# Side-chain swaps in a minibinder for ribosomal RNA methyltransferase H

The target was ribosomal RNA large subunit methyltransferase H from an Acidiferrobacteraceae bacterium.

Target sequence: MRVLVIAVGDRGPKWVTESCKTYANRLGKPWIIELKEISTERRGNNAHIGKIISAEGSRILAAIPNDYHIVALDQKGDQFTTEKLSDFFLQWTENSQNVAFLVGGPDGLSADVLEGADKVWALSQFTMASSVARLVIFEQIYRAISILRGLPYHRSSG

Starting binder sequence: MTPEERRRLRKRGARYVARFIVAQEAGEPLAPDDAEAFQAIAELLFGTRDLEEASRGLKRELEASQ

Computed backbone of the complex, before any changes:
Amino acid sequence: MRVLVIAVGDRGPKWVTESCKTYANRLGKPWIIELKEISTERRGNNAHIGKIISAEGSRILAAIPNDYHIVALDQKGDQFTTEKLSDFFLQWTENSQNVAFLVGGPDGLSADVLEGADKVWALSQFTMASSVARLVIFEQIYRAISILRGLPYHRSSG
Amino acid sequence: MTPEERRRLRKRGARYVARFIVAQEAGEPLAPDDAEAFQAIAELLFGTRDLEEASRGLKRELEASQ
Repeated sequence: MRVLVIAVGDRGPKWVTESCKTYANRLGKPWIIELKEISTERRGNNAHIGKIISAEGSRILAAIPNDYHIVALDQKGDQFTTEKLSDFFLQWTENSQNVAFLVGGPDGLSADVLEGADKVWALSQFTMASSVARLVIFEQIYRAISILRGLPYHRSSG
Repeated sequence: MTPEERRRLRKRGARYVARFIVAQEAGEPLAPDDAEAFQAIAELLFGTRDLEEASRGLKRELEASQ
């Protein structure tokens, strides 16, 4: 199955990109994890934020292949745990269901994106930079899949 | 058509509207298979096969549905 993370913004610090790549490369069959970066609009002093959000949303939606399950990551979405994410990955893997995780730009995801999503989840109630959010979702994907494979990466401190 | 069936069509249509907009910005036609799929959705939702009319109608509905 394929997992596509679509994130708006420049790639951010190099160590973020390398960390995402490392998580993706460690998993192996049958999971393929990819990052697609969407160019952002410039936000000058006189920027029309609503128009920028709408343009970014169109680019995100256009990049999603047919038949992908869509998870929009939005601060106001439903919260979830690593264990719950692992349960969904078990189901998606058994059904050969490809999935896309969407990370918006600085001003979040457009209404079109949120309405088009199958699930709207929150990584946290905190506001995060897009580069941080993409690293967090990559780490959580890796951790959730590691639970399915019985890998030692996910360890409870308790 | 039930409200849930209409919602599913709007959801599927959202990606085709986005692809249409991105293609227009690039000065390119929408890919033939995408155009056919969008026309089928547009016909069911709005009774039209005109992609510009369908794009406007679907954008309005997506915004109204919160």

All structures and binding effects here were computed rather than measured, so they may be mistaken.

1. The first variant changed binder arginine 19 to glutamate and valine 22 to tyrosine. In the parent, meaning the best design so far, Arg19 touched target Ala62 and hydrogen-bonded to Asn66 and the Ile64 backbone, while Val22 rested against target Arg59 and Ala62. The variant was predicted to underperform the parent and could not be placed reliably on the target. Glutamate cannot donate arginine's hydrogen bonds, and tyrosine may have crowded the target helix, so either swap could have been responsible.

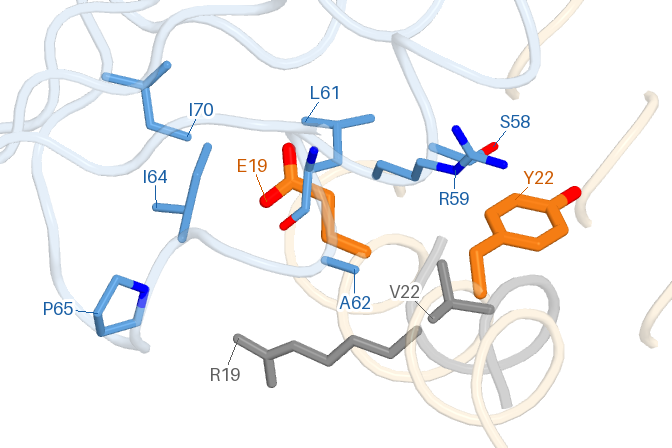
Arginine 19 to glutamate and valine 22 to tyrosine, overlaid on the parent's pose near target Arg59, Ala62 and Ile64, with old side chains gray, new ones orange and target residues blue. Each close-up shows one of several predicted models, with close polar atoms joined by dashes; the discussion ignores those that don't recur across predictions.

2. This variant changed binder arginine 15 to lysine. Arg15 lay against target Leu61, Ile64 and Ile70 and hydrogen-bonded to the Pro65 backbone. The prediction was a worse binder, with no dependable bound structure. Since lysine kept the positive charge, the site probably favored arginine's longer reach or its flat, hydrogen-bonding guanidinium group.

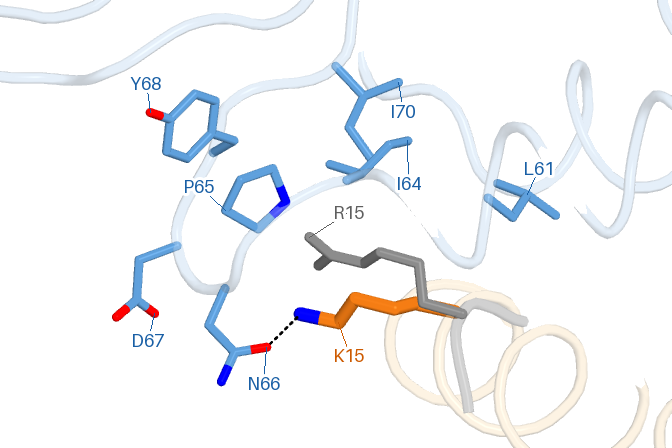
Arginine 15 to lysine, beside target Leu61, Ile64, Pro65 and Ile70.

3. The binder swaps were arginine 15 to asparagine and glutamine 66 to phenylalanine. Arg15 covered the hydrophobic patch around target Ile64, whereas Gln66, at the chain's end, only grazed target Ala111 and Glu115. Binding was expected to be looser than the parent's, and the new contacts were uncertain. Asparagine was plausibly too short to span the patch, though its effect was not separated from the phenylalanine's.

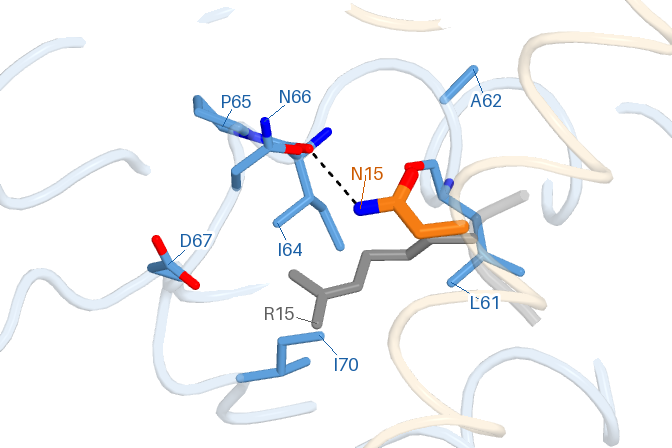
Arginine 15 to asparagine, beside target Leu61, Ile64 and Ile70.

4. Next came binder glutamate 25 to arginine and leucine 62 to isoleucine. Glu25 brushed target Arg59, and Leu62, on the binder's third helix, leaned on target Asp112 and Glu115. The computed effect on binding was negative, and no trustworthy placement emerged. Arg25 may have repelled target Arg59, or isoleucine, which branches closer to the backbone than leucine, may have fitted less well.

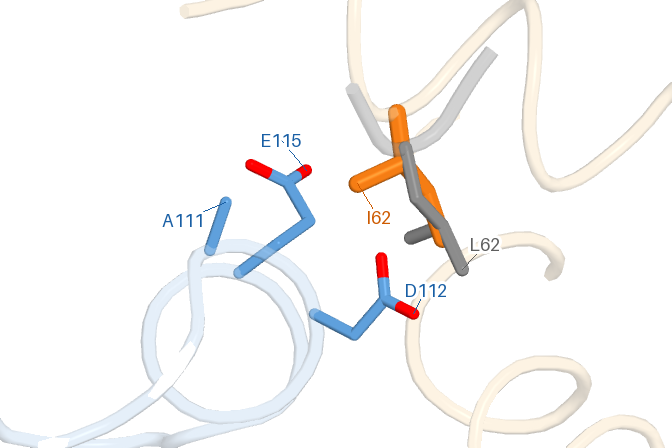
Leucine 62 to isoleucine, near target Ala111, Asp112 and Glu115.

5. This variant combined binder arginine 19 to tyrosine, valine 22 to tyrosine and lysine 59 to asparagine. Arg19 and Val22 both met target Ala62, and Lys59 formed a salt bridge with target Asp112. On assessment, it was predicted to fall short of the parent. Its binding geometry was unresolved, but two bulky rings against the target helix and the loss of polar contacts were both plausible costs.

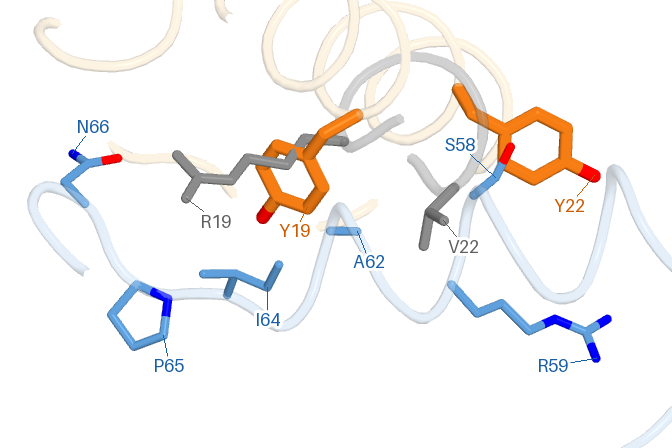
Valine 22 to tyrosine and arginine 19 to tyrosine, overlaid on the parent's pose near target Arg59, Ala62 and Asn66.

6. The binder swaps were valine 22 to alanine and leucine 62 to aspartate. Val22 had contacted target Arg59 and Ala62, and Leu62 target Asp112 and Glu115. Together they gave a poorer predicted binder whose position remained uncertain. Alanine offered less surface for packing, and aspartate put a negative charge where two acidic target residues had been close by; either could have hurt.

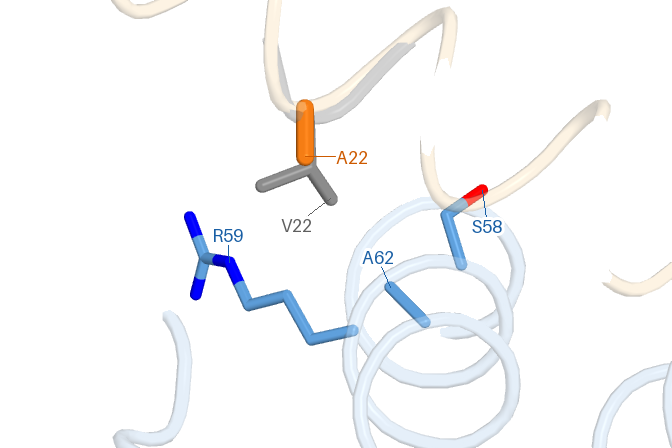
Valine 22 to alanine, overlaid on the parent's pose near target Ser58, Arg59 and Ala62.

7. This variant changed binder arginine 15 to serine, arginine 19 to tyrosine and leucine 62 to arginine. The original arginines hydrogen-bonded to the target loop from Ile64 to Asn66, and Leu62 met target Asp112 and Glu115. Modelled binding was likely looser than the parent's, with no reliable complex to inspect. Any attraction between Arg62 and the acidic residues perhaps failed to make up for losing the hold on the loop.

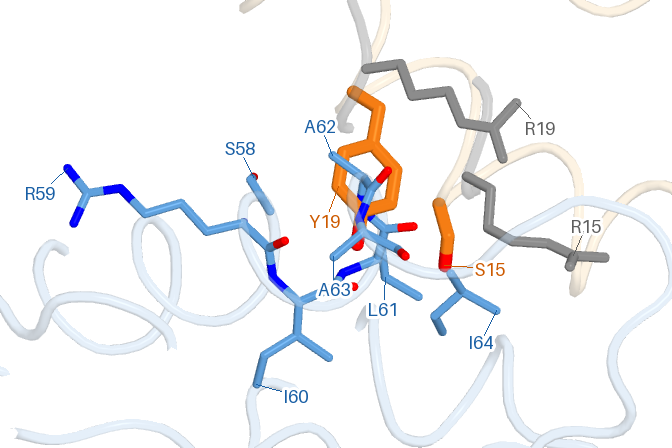
Arginine 19 to tyrosine and arginine 15 to serine, overlaid on the parent's pose near target Leu61, Ala62 and Ile64.

8. With the starting design still the parent, the swaps were binder glycine 13 to leucine and phenylalanine 20 to asparagine. Both sat in the first helix without lasting target contact. The computed outcome was positive for binding, and this variant became the parent. Neither new residue engaged the target. Elsewhere, binder Lys59 lost its packing and salt bridge with target Asp112, while binder Glu63 no longer sat unfavorably near that same acid. These contacts did not clearly explain the gain, although replacing flexible glycine may have steadied the helix.

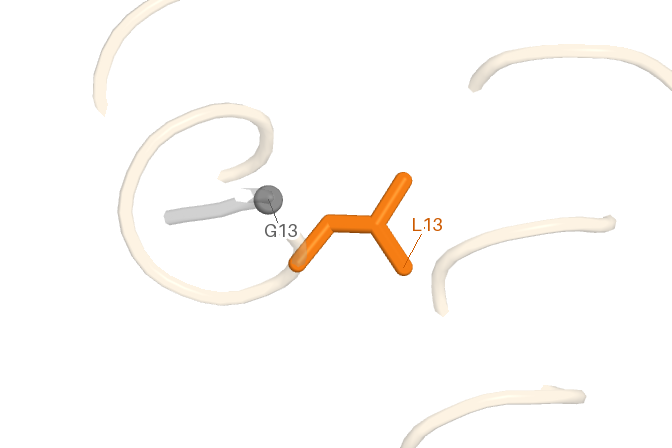
Glycine 13 to leucine, with no target residue near enough to show.

9. Next came binder lysine 11 to glutamine and alanine 18 to lysine. Lys11 touched target Gly116, hydrogen-bonded to the Ala117 backbone and formed a salt bridge with Asp118. Ala18 nestled against target Ser58, Leu61 and Ala62. The variant was predicted to underperform the parent by a wide margin and could not be positioned with confidence. Neutral glutamine could not keep the salt bridge, and a long, charged lysine probably did not fit where alanine's methyl group had.

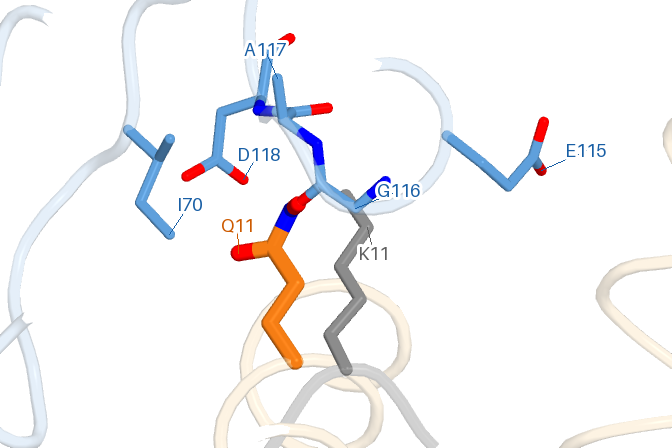
Lysine 11 to glutamine, near target Gly116, Ala117 and Asp118.

10. The binder swaps were lysine 11 to arginine and isoleucine 21 to threonine. Lys11 paired with target Asp118, while Ile21 only skimmed target Ser58. The result was a weaker predicted binder, its contacts undetermined. Arginine kept the charge but may have suited the target loop's shape less well; alternatively, threonine, a poor helix former, may have unsettled the first helix.

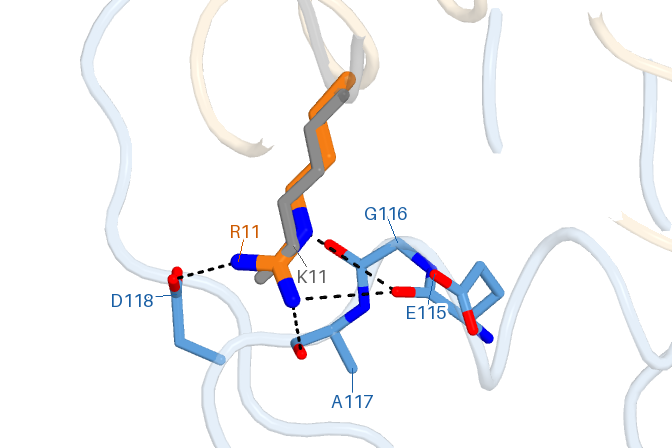
Lysine 11 to arginine, beside target Glu115, Gly116, Ala117 and Asp118.

11. This variant changed binder alanine 14 to tyrosine. Ala14, in the first helix, had no consistent contact with the target. Binding was predicted to be far tighter than the parent's, and the swap was carried forward. Tyr14 lay against target Asp112, Glu115 and Gly116, and binder Leu62 gained contact with target Ala111. The ring probably filled space that alanine had left empty: glycine has no side chain, so Gly116 could let a broad ring settle close to the target helix.

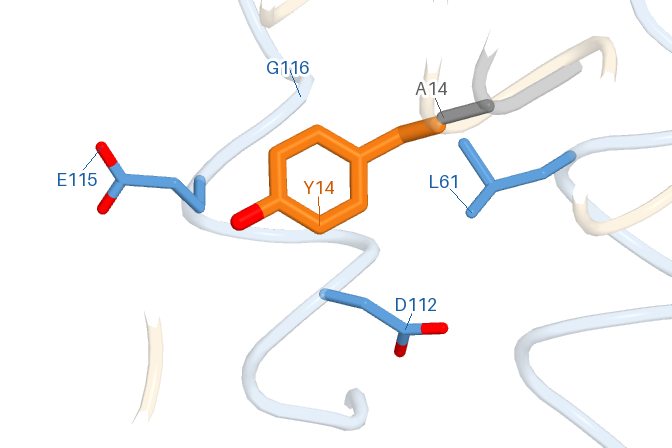
Alanine 14 to tyrosine, near target Leu61, Asp112, Glu115 and Gly116.

12. The binder swaps were arginine 10 to asparagine and isoleucine 21 to valine. Arg10 formed a salt bridge with target Glu115, and Ile21 lightly touched target Ser58. Against the parent, the computed outcome was negative for binding. Asn10 made no lasting contact, Val21 settled against Ser58, and the binder shifted. Tyr14 picked up target Ile52, Ile53 and Leu61, but Lys11 lost target Gly116, and Arg15 lost target Leu61 and Ile64. The salt bridge may have helped hold the first helix in register.

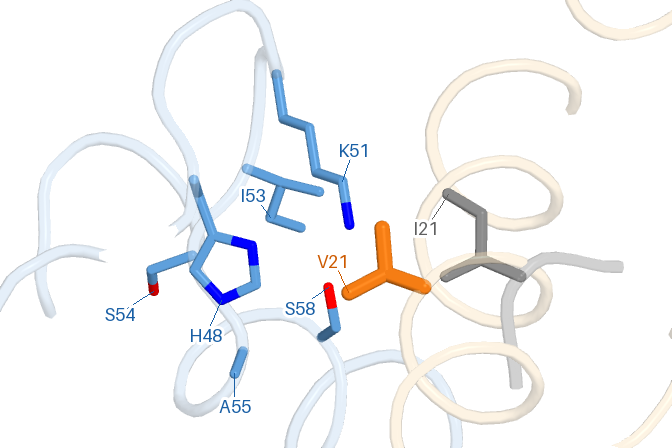
Isoleucine 21 to valine, near target Ser54, Ala55 and Ser58.

13. This variant changed binder arginine 10 to tyrosine and arginine 19 to lysine. Arg10 paired with target Glu115, and Arg19 hydrogen-bonded to target Asn66 and the Ile64 backbone. It was predicted to perform far below the parent. Tyr10 scarcely reached Glu115, and Lys19 still touched target Ala62 but made neither hydrogen bond. New hydrogen bonds, from binder Arg15 to the target Tyr68 backbone and from binder Asp34 to target Asn66, apparently could not replace what the two arginines had supplied.

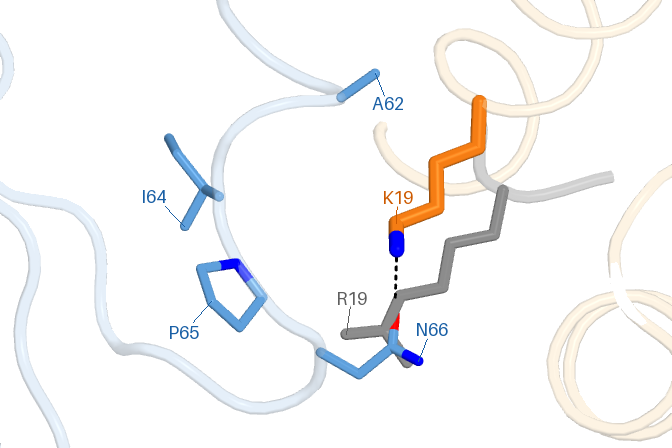
Arginine 19 to lysine, beside target Ala62, Ile64 and Asn66.

14. Next came binder arginine 7 to lysine and glutamate 36 to alanine, in the first and second helices. Neither original residue kept up any contact with the target. The prediction was a better binder, which became the parent. The new residues also stayed clear of the target, so contacts offered no explanation. An effect on the binder's own fold was possible, since alanine favors helices.

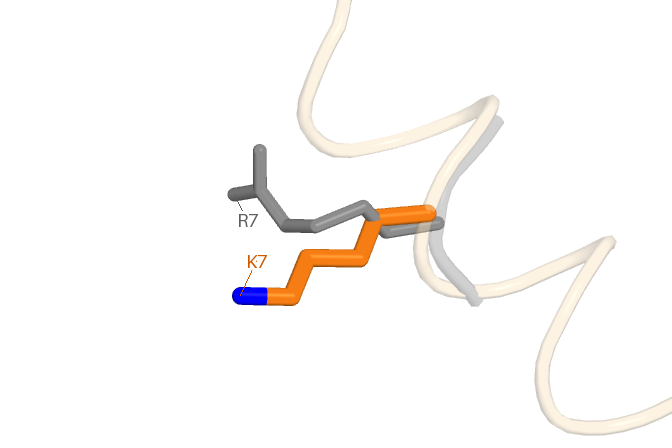
Arginine 7 to lysine, with no target residue close enough to appear.

15. This variant combined binder phenylalanine 38 to glycine, in the second helix, with glutamate 52 to serine and serine 55 to aspartate, in the third. None of the old residues steadily touched the target. Binding was expected to be tighter than the parent's, and all three swaps were kept. Gly38 and Ser52 remained off the interface, while Asp55 sat near the like-charged target Asp112. Binder Lys59 regained its salt bridge with Asp112, and Leu62 lost contact with target Ala111 and Asp112. The restored bridge may have outweighed these costs, but no single swap could be credited.

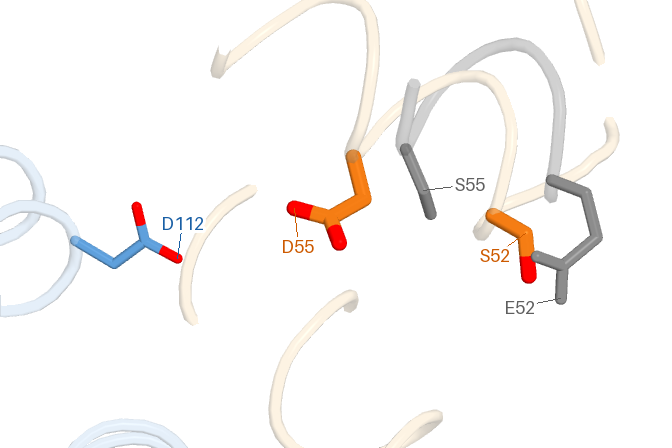
Serine 55 to aspartate and glutamate 52 to serine, with target Asp112.

16. The binder swaps were aspartate 55 to leucine and leucine 62 to isoleucine. Asp55 lay close to target Asp112, and Leu62 rested on target Glu115. The computed outcome was strongly negative for binding. Leu55 only grazed Asp112, Ile62 still met Glu115, and binder Val22 lost a contact it had in the parent with target Ser58. These modest changes did not explain so large a drop, especially with a repulsion removed. Isoleucine 62 had also appeared in variant 4, making it a suspect, though it was never tested alone.

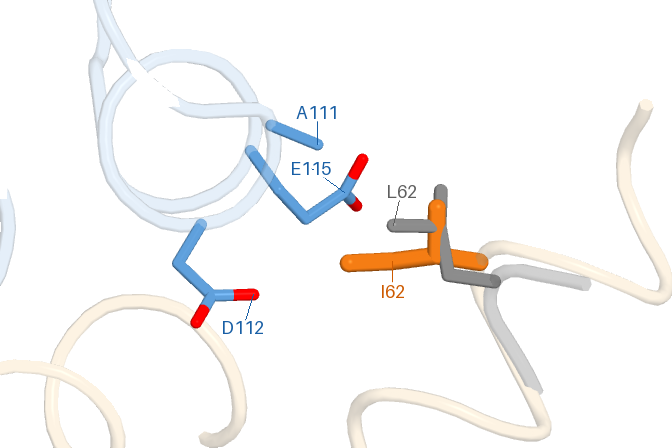
Leucine 62 to isoleucine, beside target Ala111, Asp112 and Glu115.

17. This variant changed binder arginine 15 to tyrosine and alanine 18 to proline. Arg15 covered target Leu61, Ile64 and Ile70, and Ala18 sat against target Ser58, Leu61 and Ala62. It was predicted to underperform the parent severely. Pro18 kept alanine's contacts, but Tyr15 left the hydrophobic patch for target Asn66. Binder Arg19 exchanged its hydrogen bond to Asn66 for one to the target Ala62 backbone, Lys11 lost its packing against target Gly116 and Ala117, and Leu62 regained target Ala111. Both the vacated patch and proline's tendency to distort helices could have contributed.

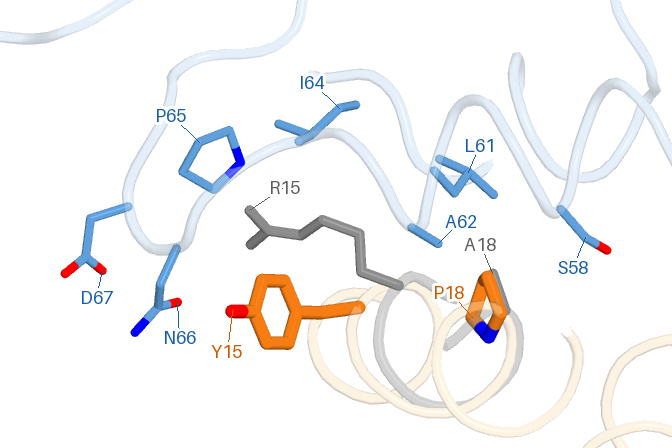
Arginine 15 to tyrosine and alanine 18 to proline, near target Ser58, Leu61, Ala62 and Asn66.

The best design overall was variant 15, predicted to bind far better than the start. It carried arginine 7 to lysine, glycine 13 to leucine, alanine 14 to tyrosine, phenylalanine 20 to asparagine, glutamate 36 to alanine, phenylalanine 38 to glycine, glutamate 52 to serine and serine 55 to aspartate.

Final binder sequence: MTPEERKRLRKRLYRYVARNIVAQEAGEPLAPDDAAAGQAIAELLFGTRDLSEADRGLKRELEASQ

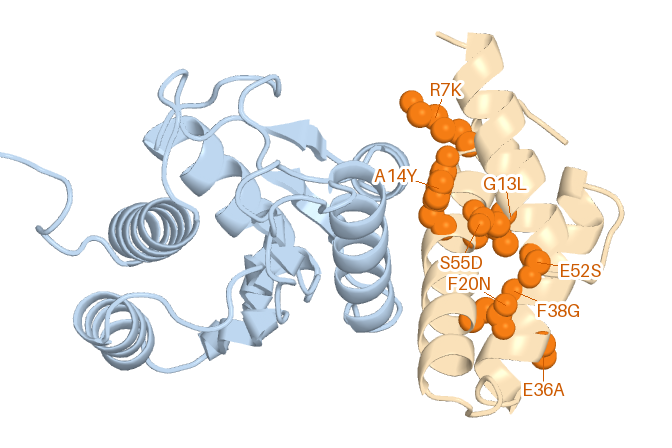
The final complex, with the target pale blue, the binder pale orange and side chains that differ from the start as orange spheres.

The predictions favored an interface carried by the binder's first helix. The clearest gain was tyrosine at 14, against target Asp112, Glu115 and Gly116. Arginine at 15 suited the target's Leu61, Ile64 and Ile70 patch, where even lysine fell short. Evidence from combined swaps, and so less certain, favored Arg10 and Lys11 for salt bridges with target Glu115 and Asp118, Arg19 for hydrogen bonds to the target loop, and small nonpolar Ala18 and Val22 against the target helix around Ala62. On the third helix, the preferred design kept Lys59 paired with target Asp112 and Leu62 against target Glu115.

The predictions argued against replacing the interface arginines, putting bulky residues at 18 or 22 or proline at 18, and assuming that similar side chains were interchangeable. Every predicted improvement left the established contact residues in place and changed positions that had not yet engaged the target.